A tryptophan on a loop, next to a cysteine, was the most distinctive residue of the chosen site on this target, a TlpA family protein disulfide reductase from Flavobacteriaceae.

Target sequence: MIRFKKLLVYFFCPFLFIACKNGAGANAASVESSYKNLRTVDFKNLQPLLSKEDGQIYVVNFWATWCRPCVEELPYFEKLHEEERAQVTLVSLDLPKLKETHLVPFLDKRQILAPVLLLDDPNTNAWIPQVDKSWSGAIPATLIYKDNERVFYEKPFKTYEDLLNAVQKLKD

Starting 68-residue minibinder: MKEEAKKELEFAFEDFQDILQKAYRVVMSSDGNSEESLRKIRREYELLKQAKQNFVEKYEEYLEALEQ

The two are predicted to dock like this:
Amino acid sequence: MIRFKKLLVYFFCPFLFIACKNGAGANAASVESSYKNLRTVDFKNLQPLLSKEDGQIYVVNFWATWCRPCVEELPYFEKLHEEERAQVTLVSLDLPKLKETHLVPFLDKRQILAPVLLLDDPNTNAWIPQVDKSWSGAIPATLIYKDNERVFYEKPFKTYEDLLNAVQKLKD
Amino acid sequence: MKEEAKKELEFAFEDFQDILQKAYRVVMSSDGNSEESLRKIRREYELLKQAKQNFVEKYEEYLEALEQ
Repeated sequence: MIRFKKLLVYFFCPFLFIACKNGAGANAASVESSYKNLRTVDFKNLQPLLSKEDGQIYVVNFWATWCRPCVEELPYFEKLHEEERAQVTLVSLDLPKLKETHLVPFLDKRQILAPVLLLDDPNTNAWIPQVDKSWSGAIPATLIYKDNERVFYEKPFKTYEDLLNAVQKLKD
Repeated sequence: MKEEAKKELEFAFEDFQDILQKAYRVVMSSDGNSEESLRKIRREYELLKQAKQNFVEKYEEYLEALEQ
């Protein structure tokens, strides 16, 4: 006699497991991992990032949370990073004392995954020309380079396509 | 919310205050007679405009939050 058709009762385990499984894949803690290691650097420690000679394309963007056109273009740099089209670094010029109270939460809220550095170097007259001789120091500003080929942009990119086109000029 | 908007205004004020002080120091320490001196003055002016605009925007957002 097939009494063990009632053993199918134990497949209620599958139904139980469905409910448990829904929570396992989504940990809220993952949102905080990318910016826990946000470094504060002076220009001496930033400089090696501006002159790598490994055949890769580097995109170094200077920005701040108080710079509206900088903030508006951040999604374009994030997309460039996510699609692995260049080595992106976002260099913040925000006040160091506001790093933990404003900059970190700002990045968290926008889910920025591209590498971010906080540049703390008050000697702006010395380091700004070392990034590019033509740079006034206004932001947004973006250095795009590959080995010894470089282009400097002292303007926002209005679209992702504009940014991508600038990167693609150096792939040749 | 009012509390969040007020906090954003406080951050914007700190940024504006810092940049204003830097711009003032550059103007008072430079004579504007060289291309380098002019470049420093112009740089601080451009940054000051952006920080001011951000402060005004946060002030308006806080005012809007108070009026709702």

All structures and outcomes here were computed, so experiments might find otherwise.

Two binder helices flanked that tryptophan, target Trp66. Helix 1 also lay along target Leu95, Leu98 and His102, while helix 2 stretched from target Asn125 to Arg68. Each trial mutated the current lead, initially this starting design, and was compared with it.

## Trial 1: Glu8→Phe/Phe11→Tyr

On helix 1, Glu8 grazed target His102, and Phe11 rested against target Leu98, Thr101 and His102. With both mutated, predicted affinity was lower. The binder adopted a different pose, with Phe8 occupying that patch and Tyr11 meeting target Lys97 and Leu98, suggesting that the rings competed for one surface.

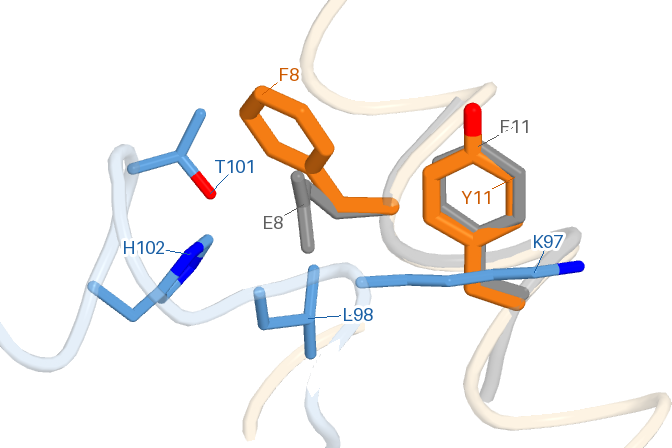
Glu8→Phe/Phe11→Tyr near target Lys97, Leu98 and His102, with the old binder overlaid on the new pose (old side chains gray, new orange, target residues blue). Throughout, dashed lines are the polar contacts of just the one model drawn; some don't hold up in repeat predictions, and the text doesn't count them.

## Trial 2: Phe11→Val/Asp15→Thr

Phe11 covered the target's Leu98 patch; Asp15, a turn along, touched target Trp66 near the like-charged Asp94. The pair was expected to hurt binding. Thr15 still met Trp66, but Val11 reached only target His102, so lost packing may have outweighed any relief of repulsion.

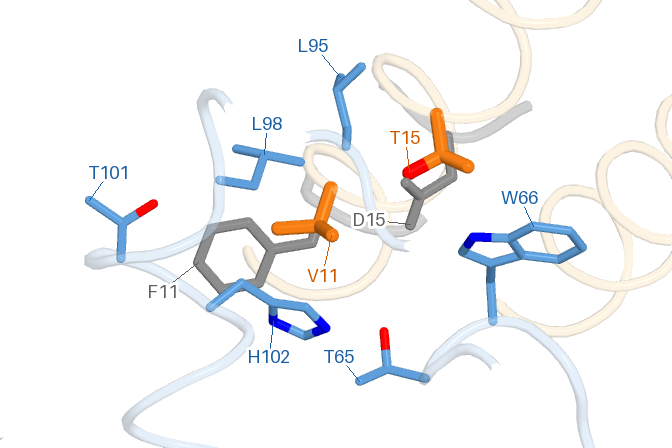
Phe11→Val/Asp15→Thr beside target Trp66, Leu98 and His102.

## Trial 3: Leu47→Glu/Asn54→Gln

Both original helix 2 residues leaned on target Trp66. Predicted affinity was far lower, and the binder could not be placed reliably. Burying a carboxylate beside the indole ring was a plausible cost, though neither mutation was tested alone.

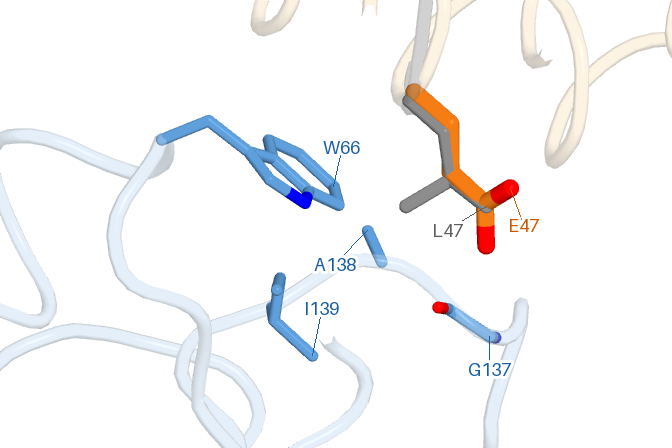
Leu47→Glu overlaid on the earlier pose, near target Trp66 and Ile139.

## Trial 4: Phe11→Lys/Asn54→Leu

Phe11 lay on the target's Leu98 patch, and Asn54 on its Trp66. Replacing them was expected to hurt binding severely. No dependable arrangement emerged; perhaps a charged lysine suited the partly nonpolar patch poorly.

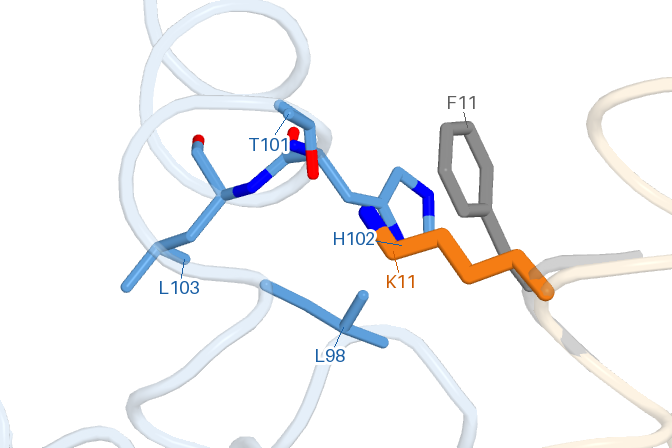
Phe11→Lys overlaid on the earlier pose, near target Leu98 and His102.

## Trial 5: Glu46→Leu/Leu47→Ile

Midway along helix 2, Glu46 brushed target Ala138 and Leu47 contacted target Trp66. The variant had lower predicted affinity. Leu46 settled against Ala138 and Ile47 retained Trp66, but binder Glu14 lost its salt bridge to target Lys97. Isoleucine's branching near the backbone may have fitted less comfortably.

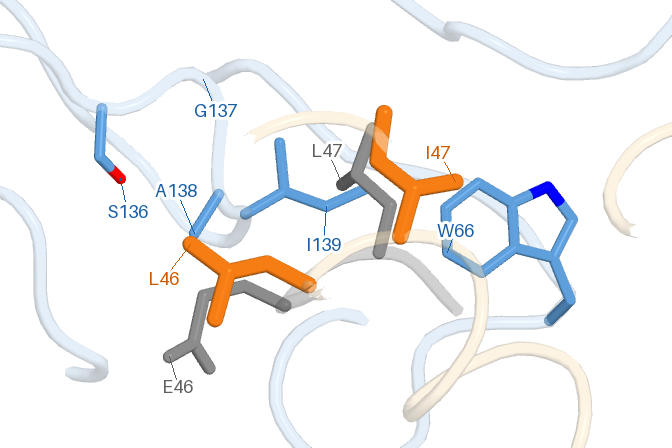
Glu46→Leu/Leu47→Ile with target Trp66 and Ala138.

## Trial 6: Lys40→Glu/Gln50→Ile

On helix 2, Lys40 touched target Asn125, while Gln50 lay against target Trp66 and hydrogen-bonded to the Ile139 backbone. Predicted affinity fell sharply. Without a trustworthy pose, the contacts offered no explanation.

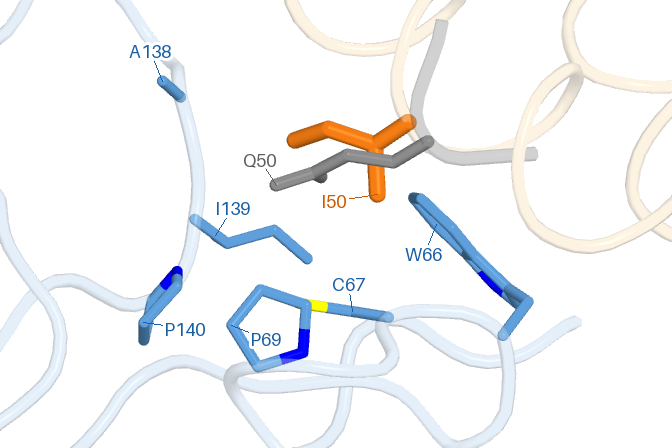
Gln50→Ile among target Trp66, Cys67 and Ile139.

## Trial 7: Gln50→Gly/Lys52→Tyr

Gln50 bridged target Trp66 and Ile139, whereas Lys52 had no lasting target contact. These mutations were expected to hurt binding. Tyr52 found no steady partner either, and Gly50 scarcely reached Trp66. Glycine probably left a gap and may have loosened the helix.

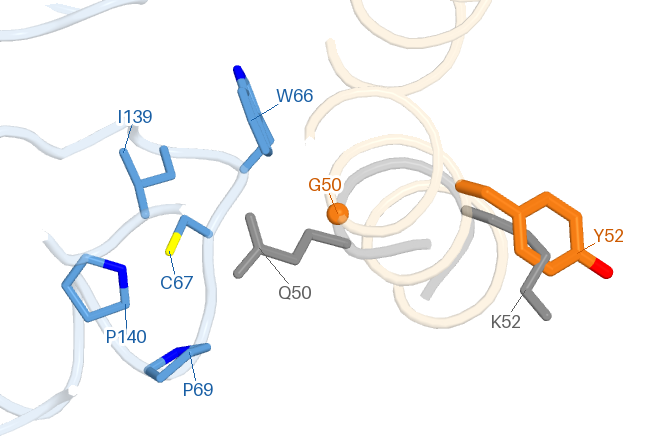
Gln50→Gly/Lys52→Tyr with target Trp66 and Ile139.

## Trial 8: Glu46→Leu/Leu47→Met

Glu46 skimmed target Ala138, and Leu47 adjoined target Trp66. Predicted affinity was essentially unchanged, and the current lead stayed. Leu46 packed against Ala138 and Met47 against Trp66. Only position 47 differed from trial 5, suggesting that flexible methionine fitted where isoleucine was awkward.

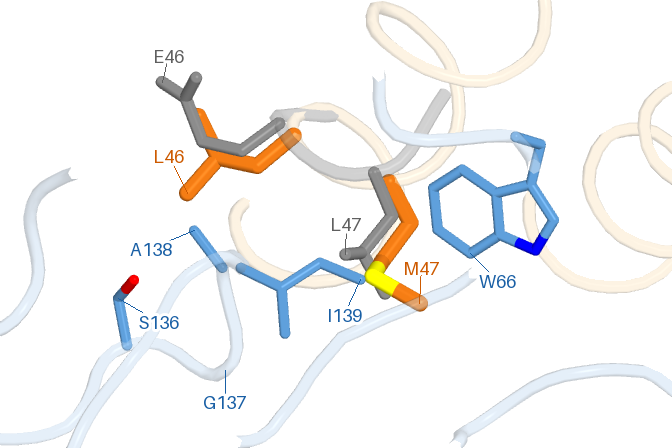
Glu46→Leu/Leu47→Met beside target Trp66 and Ala138.

## Trial 9: Asp15→Trp/Gln50→Val

Asp15 and Gln50 approached target Trp66 from separate helices. Much lower predicted affinity followed their replacement, with no reliable pose. Tryptophan may have been too bulky at position 15, or valine too short at position 50.

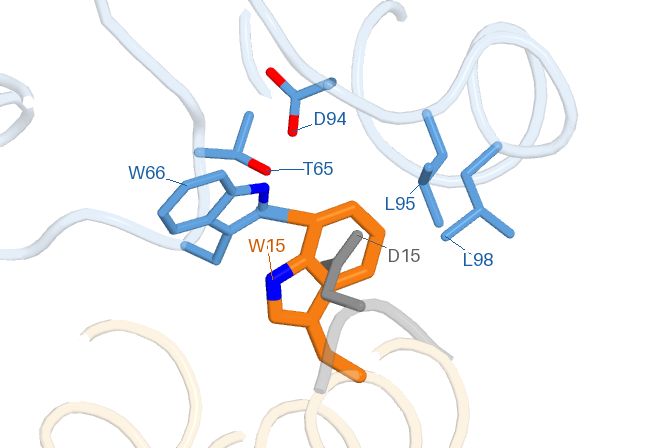
Asp15→Trp near target Trp66, Asp94 and Leu95.

## Trial 10: Gln50→Trp/Asn54→Val

Gln50 and Asn54 met target Trp66 from successive helical turns. This combination was expected to hurt binding. Both replacements kept that contact, and Trp50 also reached target Leu93 and hydrogen-bonded to the Gly137 backbone. However, the pose shifted and binder Phe11 left target Thr101 and His102, so accommodating the large ring may have cost contacts elsewhere.

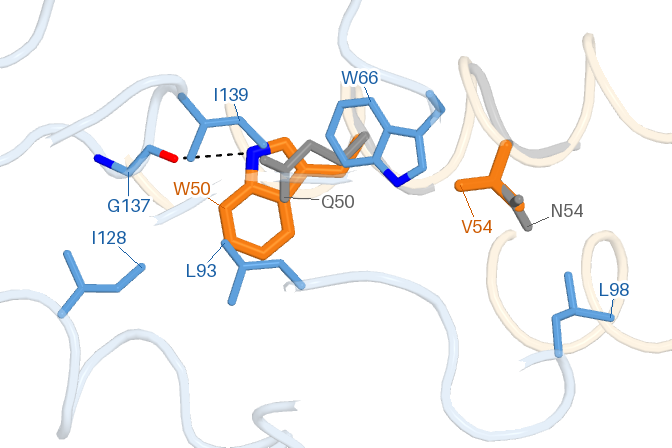
Gln50→Trp/Asn54→Val near target Trp66, Leu93 and Gly137, with the old binder overlaid on the new pose.

## Trial 11: Asp15→Val/Gln50→Ile

Asp15 sat on target Trp66 close to Asp94, and Gln50 linked target Trp66 to the Ile139 backbone. Predicted affinity was far higher, and this variant became the current lead.

Val15 packed against target Trp66 and Leu95, and Ile50 against target Trp66, Cys67 and Ile139. Binder Ala51 also gained contact with the indole as binder Leu47 drew back. Removing a repulsive charge and enclosing the ring in nonpolar groups probably repaid the lost hydrogen bond. Ile50 had also appeared in trial 6, so its presence alone could not explain the gain.

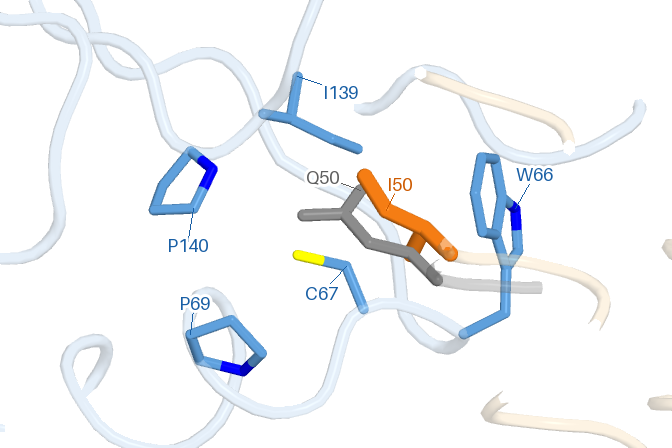
Gln50→Ile with target Trp66, Cys67 and Ile139.

## Trial 12: Lys40→Glu/Arg43→Gln

Early in helix 2, Lys40 touched target Asn125; Arg43 hydrogen-bonded to it and lay against target Ile128 and Pro129. The mutations were expected to help binding, and both joined the current lead.

Glu40 kept its contact, while Gln43 hydrogen-bonded to target Thr124 and the Asn125 backbone. Binder Glu36 and Arg39 added hydrogen bonds to Asn125, forming a network that plausibly explained the gain. The design now contained both mutations from trial 6, showing how strongly their predicted effect depended on the surrounding sequence.

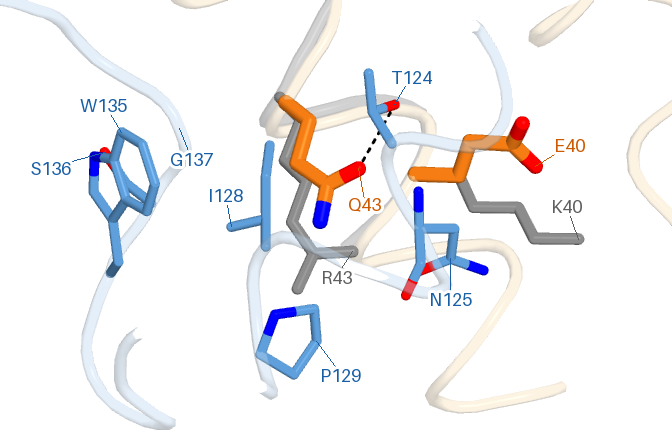
Lys40→Glu/Arg43→Gln near target Thr124, Asn125 and Ile128.

## Trial 13: Glu8→Gln/Phe11→Trp

Glu8 now hydrogen-bonded to target His102, and Phe11 still covered target Leu98, Thr101 and His102. Predicted affinity dropped steeply. Gln8 only grazed His102, which was also Trp11's sole packing partner. A poorly fitting ring, the lost hydrogen bond, or both could have been responsible.

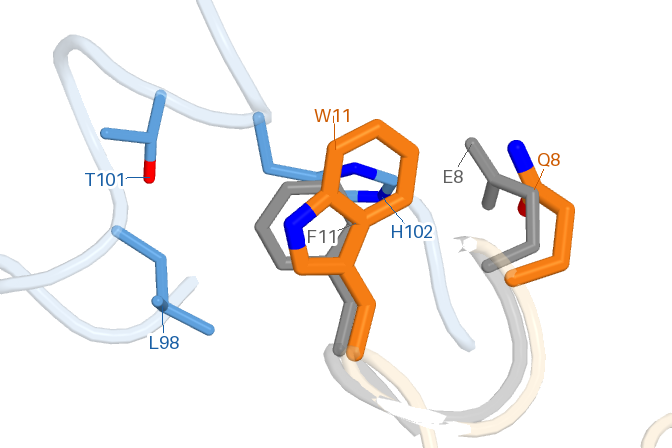
Glu8→Gln/Phe11→Trp beside target Leu98, Thr101 and His102.

## Trial 14: Lys2→Glu/Leu47→Phe

Lys2, on helix 1, had no stable target contact, and Leu47 now only brushed target Trp66, Gly137 and Ile139. The pair was expected to make little difference and was not kept. Glu2 stayed unengaged. Phe47 reached target Leu93, Thr124 and Ile128, a gain perhaps offset by binder Ala51 leaving Trp66.

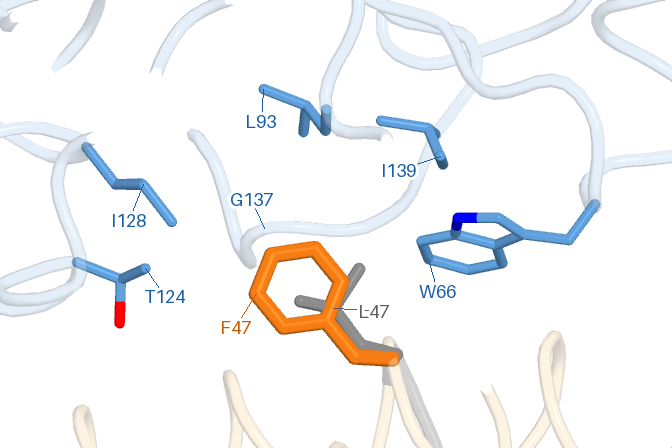
Leu47→Phe among target Trp66, Leu93, Thr124 and Ile128.

## Trial 15: Ile19→Leu/Glu44→Gln

Ile19, on helix 1, contacted target Trp66, while Glu44, on helix 2, scarcely met target Thr124. Predicted affinity held about level, leaving the current lead in place. Leu19 preserved the packing and Gln44 hydrogen-bonded to Thr124, but binder Lys22 lost its bond to the target's Pro122 backbone, possibly an even exchange.

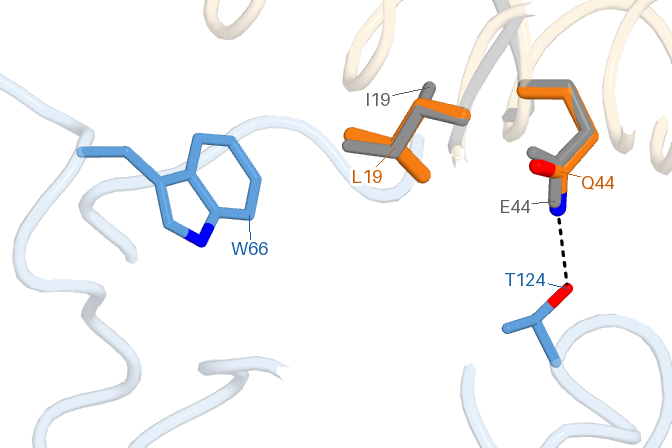
Ile19→Leu/Glu44→Gln near target Trp66 and Thr124, with the old binder overlaid on the new pose.

## Trial 16: Phe11→Val/Asp18→Glu

Along helix 1, Phe11 occupied the target's Leu98 patch and Asp18 touched its Leu95. Predicted affinity was about the same, so neither mutation was retained. Val11 again reached only target His102, but binder Glu18 and Glu14 formed salt bridges with target Lys97, which may have compensated.

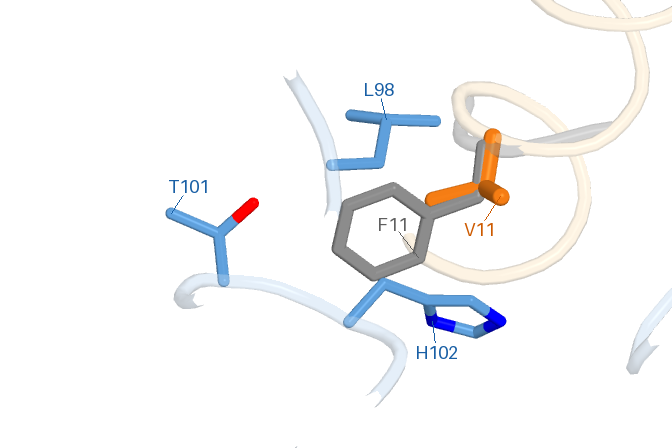
Phe11→Val beside target Leu98, Thr101 and His102.

## What the predictions favored

The best design carried Asp15→Val/Lys40→Glu/Arg43→Gln/Gln50→Ile, with a confidently modelled interface and far higher predicted affinity than the start.

Final sequence: MKEEAKKELEFAFEVFQDILQKAYRVVMSSDGNSEESLREIRQEYELLKIAKQNFVEKYEEYLEALEQ

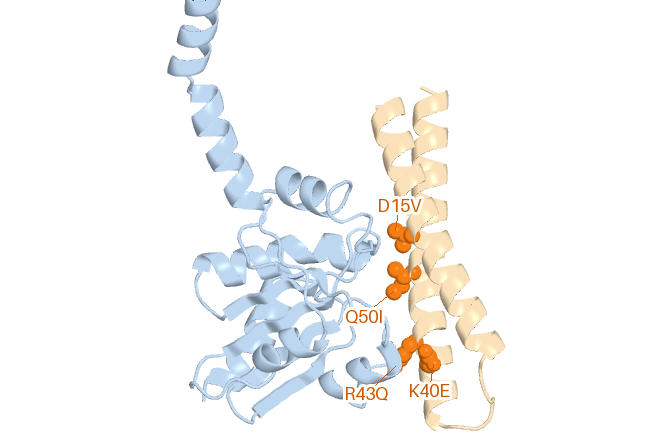
The final complex, with the target pale blue, the binder pale orange and the mutated side chains as orange spheres.

The predictions favored surrounding target Trp66 with medium-sized nonpolar side chains: binder Val15 and Ile50 together, supported by Ile19 and Ala51. At binder position 11, phenylalanine covered the target's Leu98 patch most fully, although valine was tolerated alongside Glu18. Target Thr124 and Asn125 suited polar partners, with binder Glu40 and Gln43 favored as a pair. Salt bridges from binder Glu4 and Glu57 to target Lys109 and Arg68, respectively, edged the interface.

Because mutations came in pairs, the cautions remained tentative. The predictions disfavored variants with a charge at binder position 11 or 47, tryptophan at 11, 15 or 50, isoleucine at 47, or glycine at 50.